The starting design is a 113-residue nanobody set against a bacterial SET domain-containing protein.

Target sequence: MLKLASKVYLSSSKIPNSGRGVFAKENIKKGEIIEVAPILVLIYKDIVDTKWNLLFEYYFWMDDFIVLALGYGSLYNHSKNPNCKYKINREKKTITFTAIKDIKKDEEIVFNYKGTTNPKTPLWFER

Starting nanobody: DVQLVESGGGLVQPGGSLRLSCAASESDFRFYVLAWYRQGPGEQRELVAVILRSGKAYYADSVKGRFTISRDNAKNMVYLLMSNLRPEDTAVYYCNRGGLPPWGQGTQVTVSS

Predicted complex (target, then binder):
């Protein structure tokens, strides 16, 4: 089931050169689901013959597929000190954003993109 | 913050070969999906080849069978081996991760008789 991101808003990010970011409209508790958004799933074969365009900055570049998240889904920014995590459900074609700590009103909501080839998409690290 | 530096371009005759190199400043290079892009005169930058963390590669139809992308994680290097070059391959080639700015200066490949 989709869940609207009723507790967020867009504003200029405090992170340098990051454009807009997603911010808490009110306090959000640790463990609270912030958004369940639909995704578009693409495969690498579909994009290797294309010209670069702005969408390339918003794709989640996974190891076997590519995701564009709708709603606020592709607009959250990266931080090495995240307050949010995501989970992709390929069968339901959704992405779920969950607070991993208390987030105060007007605080930017951010993921950790450690090791990612897209700053808005975390990659699974090899151990 | 990853800085990617391209090299290995030059002037080559049709049918010739070149190997482009991409060096990264990050020690965890092996965790990135990496790509080569090219931009011809008056054109938009286009995706040419992608190499996944697994080593699996994808190619644009225009270069399939002629270009080979590879990576050496121990040396933090990505390569593009270009063979049977054609005039339409003339472009500035960029190495990038996921098409995200900033772009490097690129390396010029010119295929001309």
């Amino acid at each position: 089931m989709l869940k609207l991101a009723s507790k967020v808003y867009l504003s200029s990010s405090k992170i340098p050169n990051s454009g807009r970011g997603v911010f808490a409209k009110e306090n959000i508790k640790k463990g609270e689901i912030i958004e369940v958004a639909p995704i578009l799933v693409l495969i690498y074969k579909d994009i290797v013959d294309t010209k670069w365009n702005l969408l390339f900055e918003y794709y989640f570049w996974m190891d076997d597929f590519i995701v564009l998240a709708l709603g606020y889904g592709s607009l959250y920014n990266h931080s090495k000190n995240p307050n949010c995590k995501y989970k992709i459900n390929r069968e339901k074609k959704t992405i779920t954003f969950t607070a991993i700590k208390d987030i105060k009103k007007d605080e930017e909501i951010v993921f950790n993109y450690k090791g990612t080839t897209n700053p808005k998409t975390p990659l699974w690290f090899e151990r | 913050d990853v800085q990617l530096v391209e090299s290995g371009g030059g002037l080559v005759q049709p049918g010739g070969s070149l190997r482009l190199s991409c060096a990264a400043s990050e020690s965890d290079f092996r965790f990135y999906v990496l790509a080569w892009y090219r931009q011809g005169p008056g054109e938009q930058r286009e995706l040419v080849a992608v190499i996944l963390r697994s080593g699996k590669a994808y190619y644009a139809d225009s270069v399939k069978g002629r270009f080979t992308i590879s990576r050496d994680n121990a040396k933090n290097m990505v390569y593009l081996l270009m063979s049977n070059l054609r005039p339409e391959d003339t472009a500035v080639y960029y190495c990038n991760r996921g098409g995200l700015p900033p772009w490097g200066q690129g390396t010029q490949v010119t295929v001309s008789s």

Numbering runs sequentially along each chain, and residues are the nanobody's unless marked as the target's. All structures and outcomes here come from computation, not laboratory measurement.

The nanobody relies heavily on its framework. Tyr37, Leu47 and Trp103 meet a hydrophobic patch formed by target Ile47, Val48, Trp52 and Phe56, while Arg45 and Leu47 make backbone hydrogen bonds with target Trp52 and Thr50. Val33 in CDR1 and Val50, Leu52 and Tyr58 in CDR2 surround target Tyr44. CDR2 also reaches target Asp63, and CDR3 rests against target Glu57. Each step alters the current lead, initially this design, and is compared with it.

Problem. What happens on changing Arg53 to Thr in CDR2?

Solution. The replacement is predicted to be harmless. Arginine lies against target Trp124 and hydrogen-bonds through its backbone to target Asp63, whereas threonine only grazes target Gly115 and Thr116. Ser54 gains a hydrogen bond to that aspartate, which may compensate. The lead is unchanged.

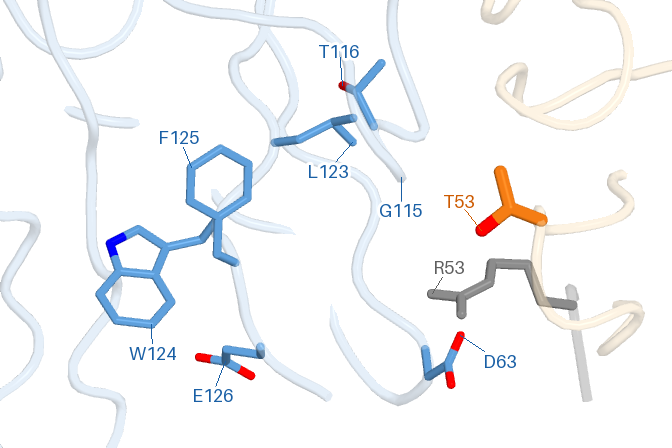
Arg53 to Thr near target Asp63, Gly115, Thr116 and Trp124, with the old side chain gray, the new one orange and target residues blue. Dashes in these pictures mark polar contacts in a single prediction; some don't hold up in repeat predictions, and the text doesn't count them.

Problem. How does Tyr32 to Lys in CDR1 fare?

Solution. It ranks worse and is dropped. Tyrosine has no lasting contact, and lysine merely brushes target Asp63 and Trp124. The nanobody shifts, bringing Tyr58 against target Lys45 but parting Tyr37 from target Trp52 and breaking Arg53's bond to target Asp63. The cost seems to lie in these indirect losses.

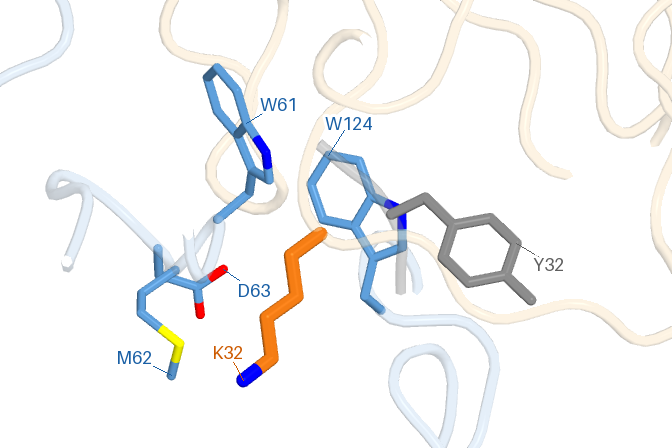
Tyr32 to Lys near target Asp63 and Trp124, with the old binder laid onto the new pose.

Problem. What follows from Gly98 to Leu in CDR3?

Solution. Computed binding goes down, so glycine stays. Glycine lightly touches target Phe56 and Trp61, and leucine packs against that tryptophan. The added contact does not explain the decline, though a bulky side chain may strain the loop.

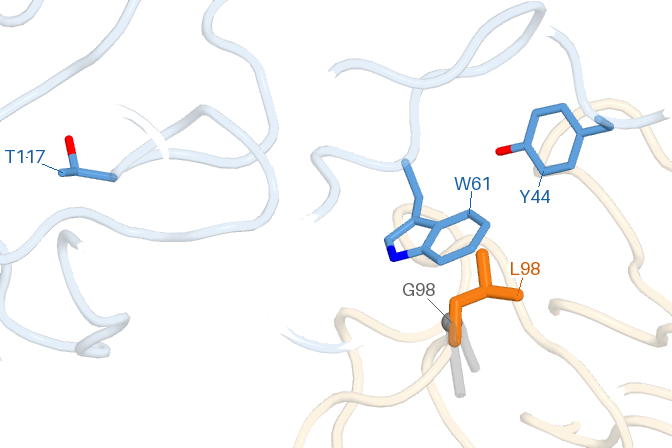
Gly98 to Leu near target Tyr44 and Trp61.

Problem. What is the effect of Val33 to Ser in CDR1?

Solution. The design ranks far worse and is discarded. Valine sits against target Tyr44, but with serine the complex cannot be placed reliably, leaving no contacts to compare. A small polar group probably cannot replace valine's hydrophobic cover for the ring.

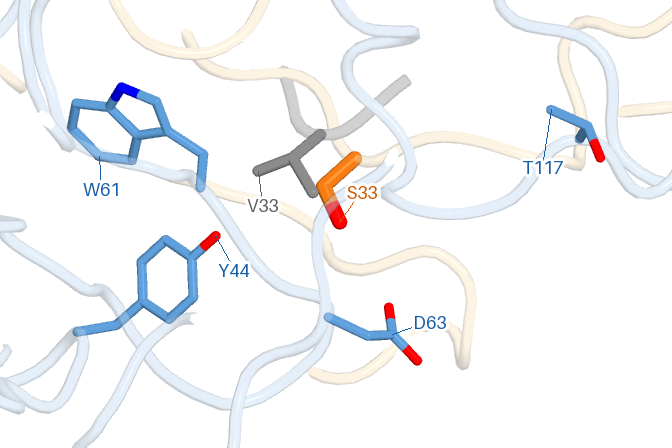
Val33 to Ser near target Tyr44 and Trp61.

Problem. How does Tyr32 to Trp compare with the current lead?

Solution. It ranks about the same and is not adopted. Tryptophan reaches target Lys114, where tyrosine has no regular partner. An aromatic ring appears acceptable here, but the extra contact brings no clear gain.

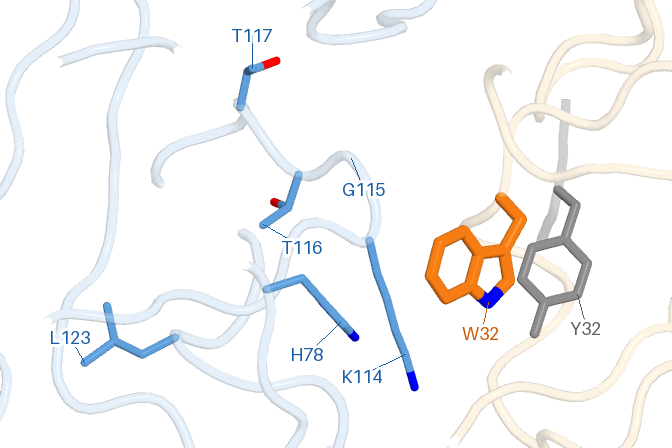
Tyr32 to Trp near target Lys114 and Leu123.

Problem. What does Gly98 to Ser do?

Solution. Computed binding holds level, and the lead stands. Serine turns glycine's light touch on target Trp61 into packing and a backbone hydrogen bond, while Tyr37 loses target Trp52. Set beside leucine, this suggests that position 98 tolerates a small side chain better than a large one.

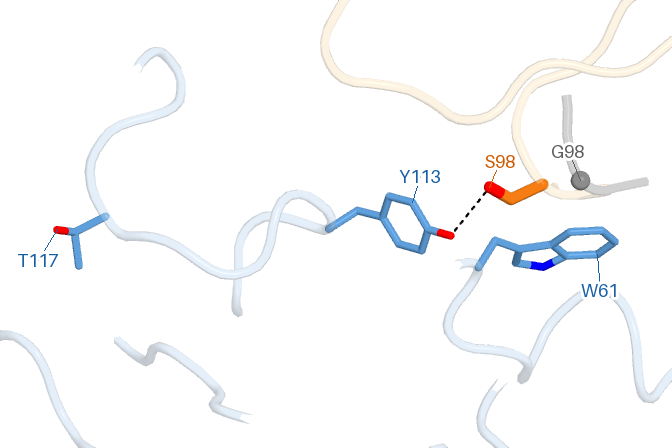
Gly98 to Ser near target Trp61 and Tyr113.

Problem. What comes of Ser54 to Arg in CDR2?

Solution. The replacement is computed to be unfavorable and is left out. Serine just reaches target Asp63. Despite its opposite charge, arginine finds no stable partner, and Arg53's backbone bond to the aspartate disappears. A long side chain may unsettle this turn.

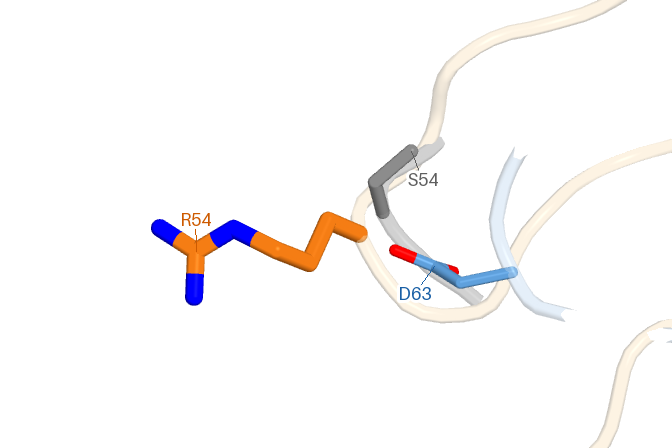
Ser54 to Arg near target Asp63.

Problem. How do Tyr32 to Thr in CDR1 and Tyr58 to Lys in CDR2 perform together?

Solution. The pair is expected to reduce affinity and is not kept. Position 32 has no persistent contact before or after, and lysine, like tyrosine, lies against target Tyr44. Arg53 again loses its bond to target Asp63, but neither replacement can be blamed individually.

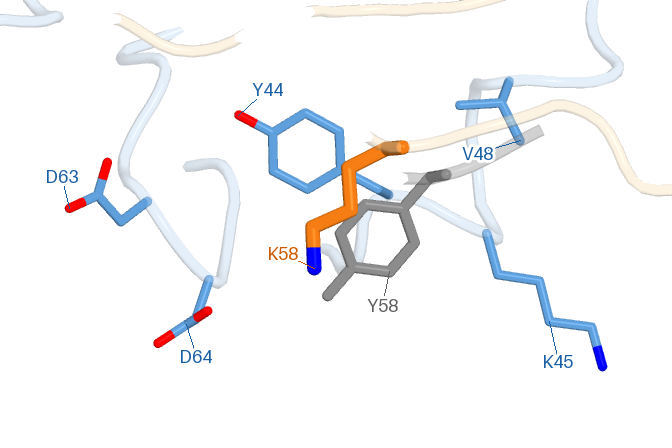
Tyr58 to Lys near target Tyr44, Lys45 and Val48.

Problem. What results from Pro101 to Arg in CDR3?

Solution. Computed binding goes up, and this becomes the current lead. Proline only rests against target Glu57. Arginine preserves that packing, adds a salt bridge to the glutamate and hydrogen-bonds to the backbone of target Asn17. A long, positive side chain seems well matched to this acidic spot.

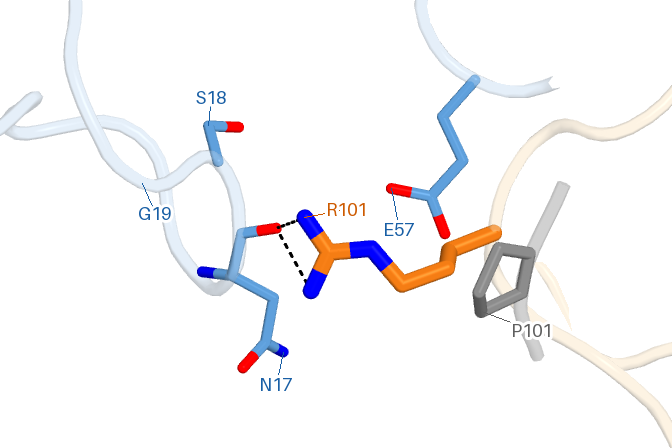
Pro101 to Arg near target Asn17 and Glu57.

Problem. With Arg101 in place, what do Leu52 to Thr in CDR2 and Leu100 to Arg in CDR3 do?

Solution. The pair ranks better, and both replacements enter the current lead. Threonine retains leucine's packing on target Tyr44 and Asp63 and adds a hydrogen bond to the aspartate. Leu100, which in the preceding lead lies against target Tyr113, gives way to an arginine that packs on target Glu57 and hydrogen-bonds to the backbone of target Glu57 and Tyr59.

The pose moves, with Gly99 gaining a backbone bond to target Trp52 and Arg101 releasing target Asn17. Both new side chains supply hydrogen bonds that leucine cannot, a plausible reason for the gain, though their shares cannot be separated.

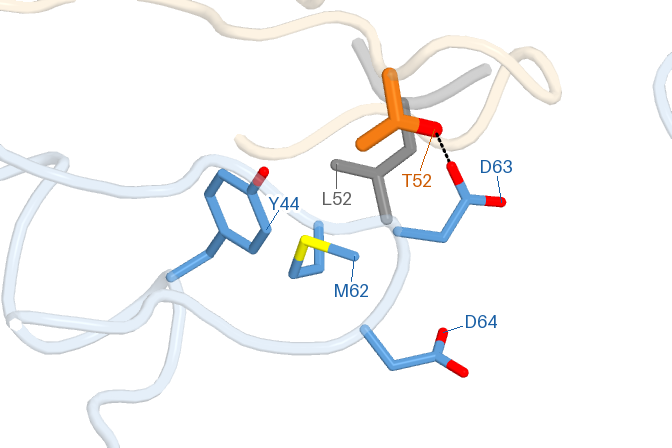
Leu52 to Thr near target Tyr44 and Asp63.

Problem. What happens with Gly99 to Glu in CDR3?

Solution. It is predicted to be harmful, so glycine remains. The backbone bond to target Trp52 gives way to packing on target His78. Arg100 picks up target Tyr58 and Asn77 but loses target Tyr59, and Arg101's salt bridge to target Glu57 breaks. An acid beside the two arginines may disturb their arrangement.

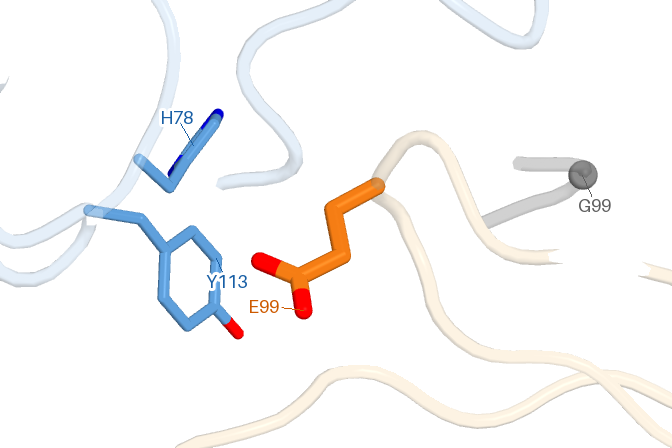
Gly99 to Glu near target His78 and Tyr113, with the old binder laid onto the new pose.

Problem. How does Ser54 to Tyr fare?

Solution. This step ranks worse and is set aside. In the current lead, serine hydrogen-bonds to target Asp63 through both backbone and side chain, while tyrosine only leans on it. Thr52 also loses its bond to the aspartate, although Arg53 gains a salt bridge there. As with arginine at position 54, bulk appears to disrupt close hydrogen bonding.

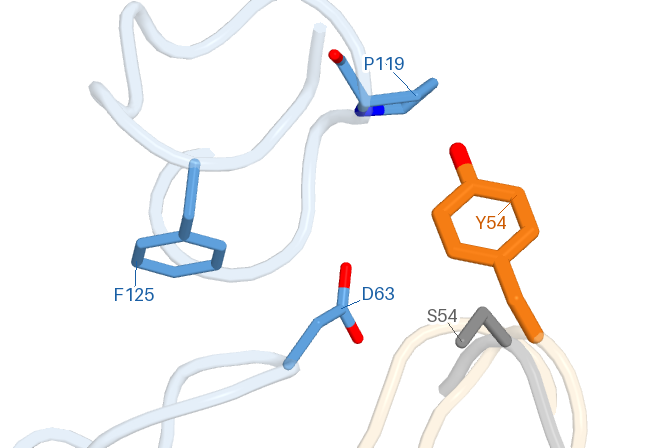
Ser54 to Tyr near target Asp63 and Phe125.

Problem. What is the effect of Lys56 to Trp in CDR2?

Solution. The replacement is expected to reduce affinity, and lysine is retained. Its salt bridge with target Asp64 is exchanged for a glancing contact with target Asp63. A neutral ring is probably a poor substitute for a positive charge beside two aspartates.

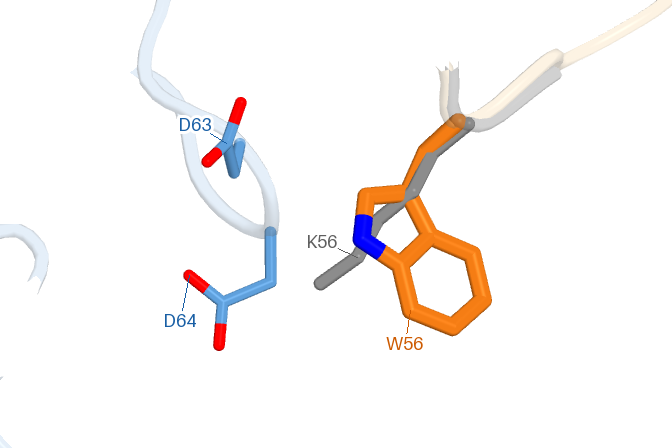
Lys56 to Trp near target Asp63 and Asp64.

Problem. What follows from combining Tyr58 to Ile with Arg101 to Asn?

Solution. The design ranks about level, leaving the lead as it is. Isoleucine keeps the contact with target Tyr44 and adds target Val48, but lacks tyrosine's hydrogen bond to the backbone of target Asp63. Asparagine has no regular partner, and Arg100 takes over the salt bridge to target Glu57. Arg100 also meets target Ser18, while its bonds to the target backbone and Gly99's bond to target Trp52 are lost. Either arginine may be able to serve the glutamate, although the two replacements could mask each other's effects.

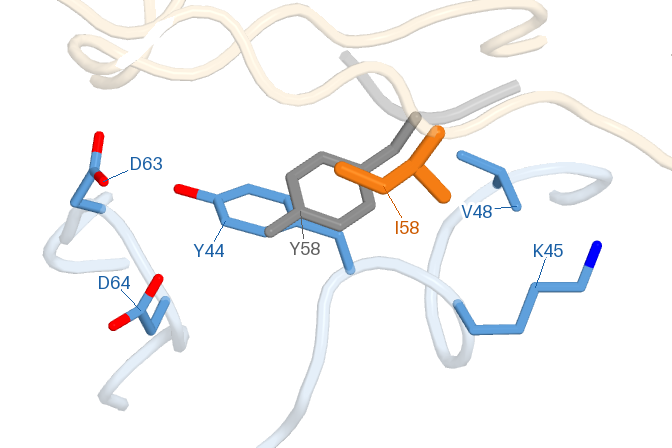
Tyr58 to Ile near target Tyr44, Val48 and Asp63.

Problem. What does Glu26 to Met in CDR1 do?

Solution. It is predicted to be harmless but is not carried forward. Glutamate's salt bridge with target Lys80 goes, and methionine makes no lasting contact. Ser27 gains a hydrogen bond to that lysine, perhaps compensating, while Lys64 nears the like-charged target Lys45.

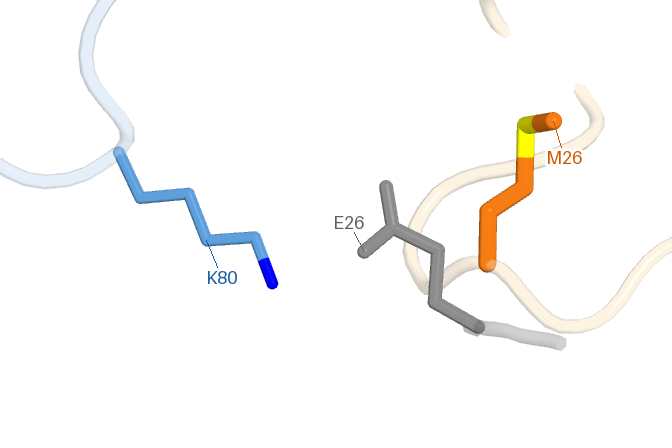
Glu26 to Met near target Lys80.

Problem. How do Arg53 to Ala and Gly98 to Leu perform together?

Solution. They are computed to be unfavorable and are not kept. Arginine's packing on target Phe125 is lost, and alanine only skims target Asp63. Leucine trades glycine's backbone bond to target Trp61 for packing. Its poor showing alone in an earlier lead makes it a suspect, but alanine may contribute.

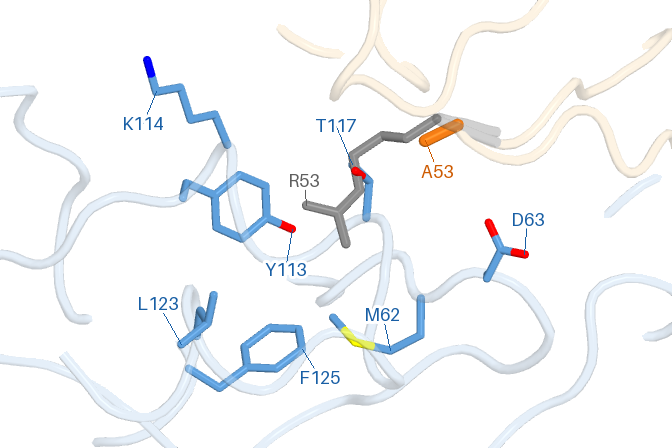
Arg53 to Ala near target Asp63 and Phe125.

The best design overall carries Leu52 to Thr, Leu100 to Arg and Pro101 to Arg. It ranks far better than the start, and its interface is predicted with confidence.

Final nanobody: DVQLVESGGGLVQPGGSLRLSCAASESDFRFYVLAWYRQGPGEQRELVAVITRSGKAYYADSVKGRFTISRDNAKNMVYLLMSNLRPEDTAVYYCNRGGRRPWGQGTQVTVSS

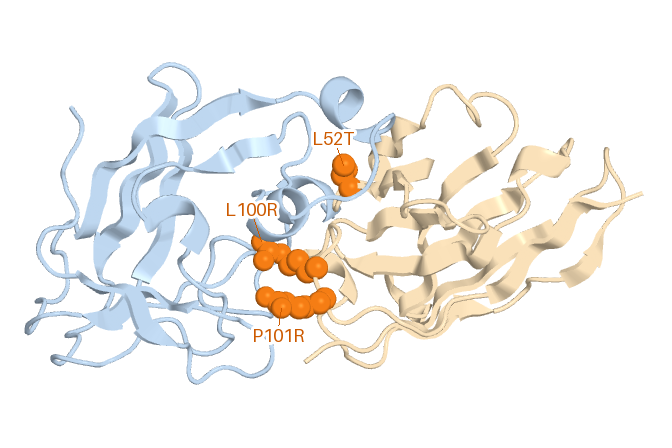
The whole final complex, with the target pale blue, the binder pale orange and side chains that differ from the start as orange spheres.

For this target, the predictions favor a hydrophobic core bordered by well-placed polar groups. Tyr37, Leu47 and Trp103 cover the patch around target Trp52 and Phe56, and Val50 and Tyr58 meet target Tyr44, though these framework residues and Val50 go untested. Position 33, which ends up against target Trp61, appears to need a nonpolar side chain.

Around target Asp63 and Asp64, the models favor small hydroxyl-bearing residues at 52 and 54 and a positive charge at 56. Near target Glu57 they favor arginine in CDR3, with the benefit shown alone at 101, and at 100 only alongside Thr52. Position 26 appears more forgiving, as does 53 when changed alone to threonine. The predictions argue against serine at 33, lysine at 32, bulk at 54 or 98, tryptophan at 56 and glutamate at 99.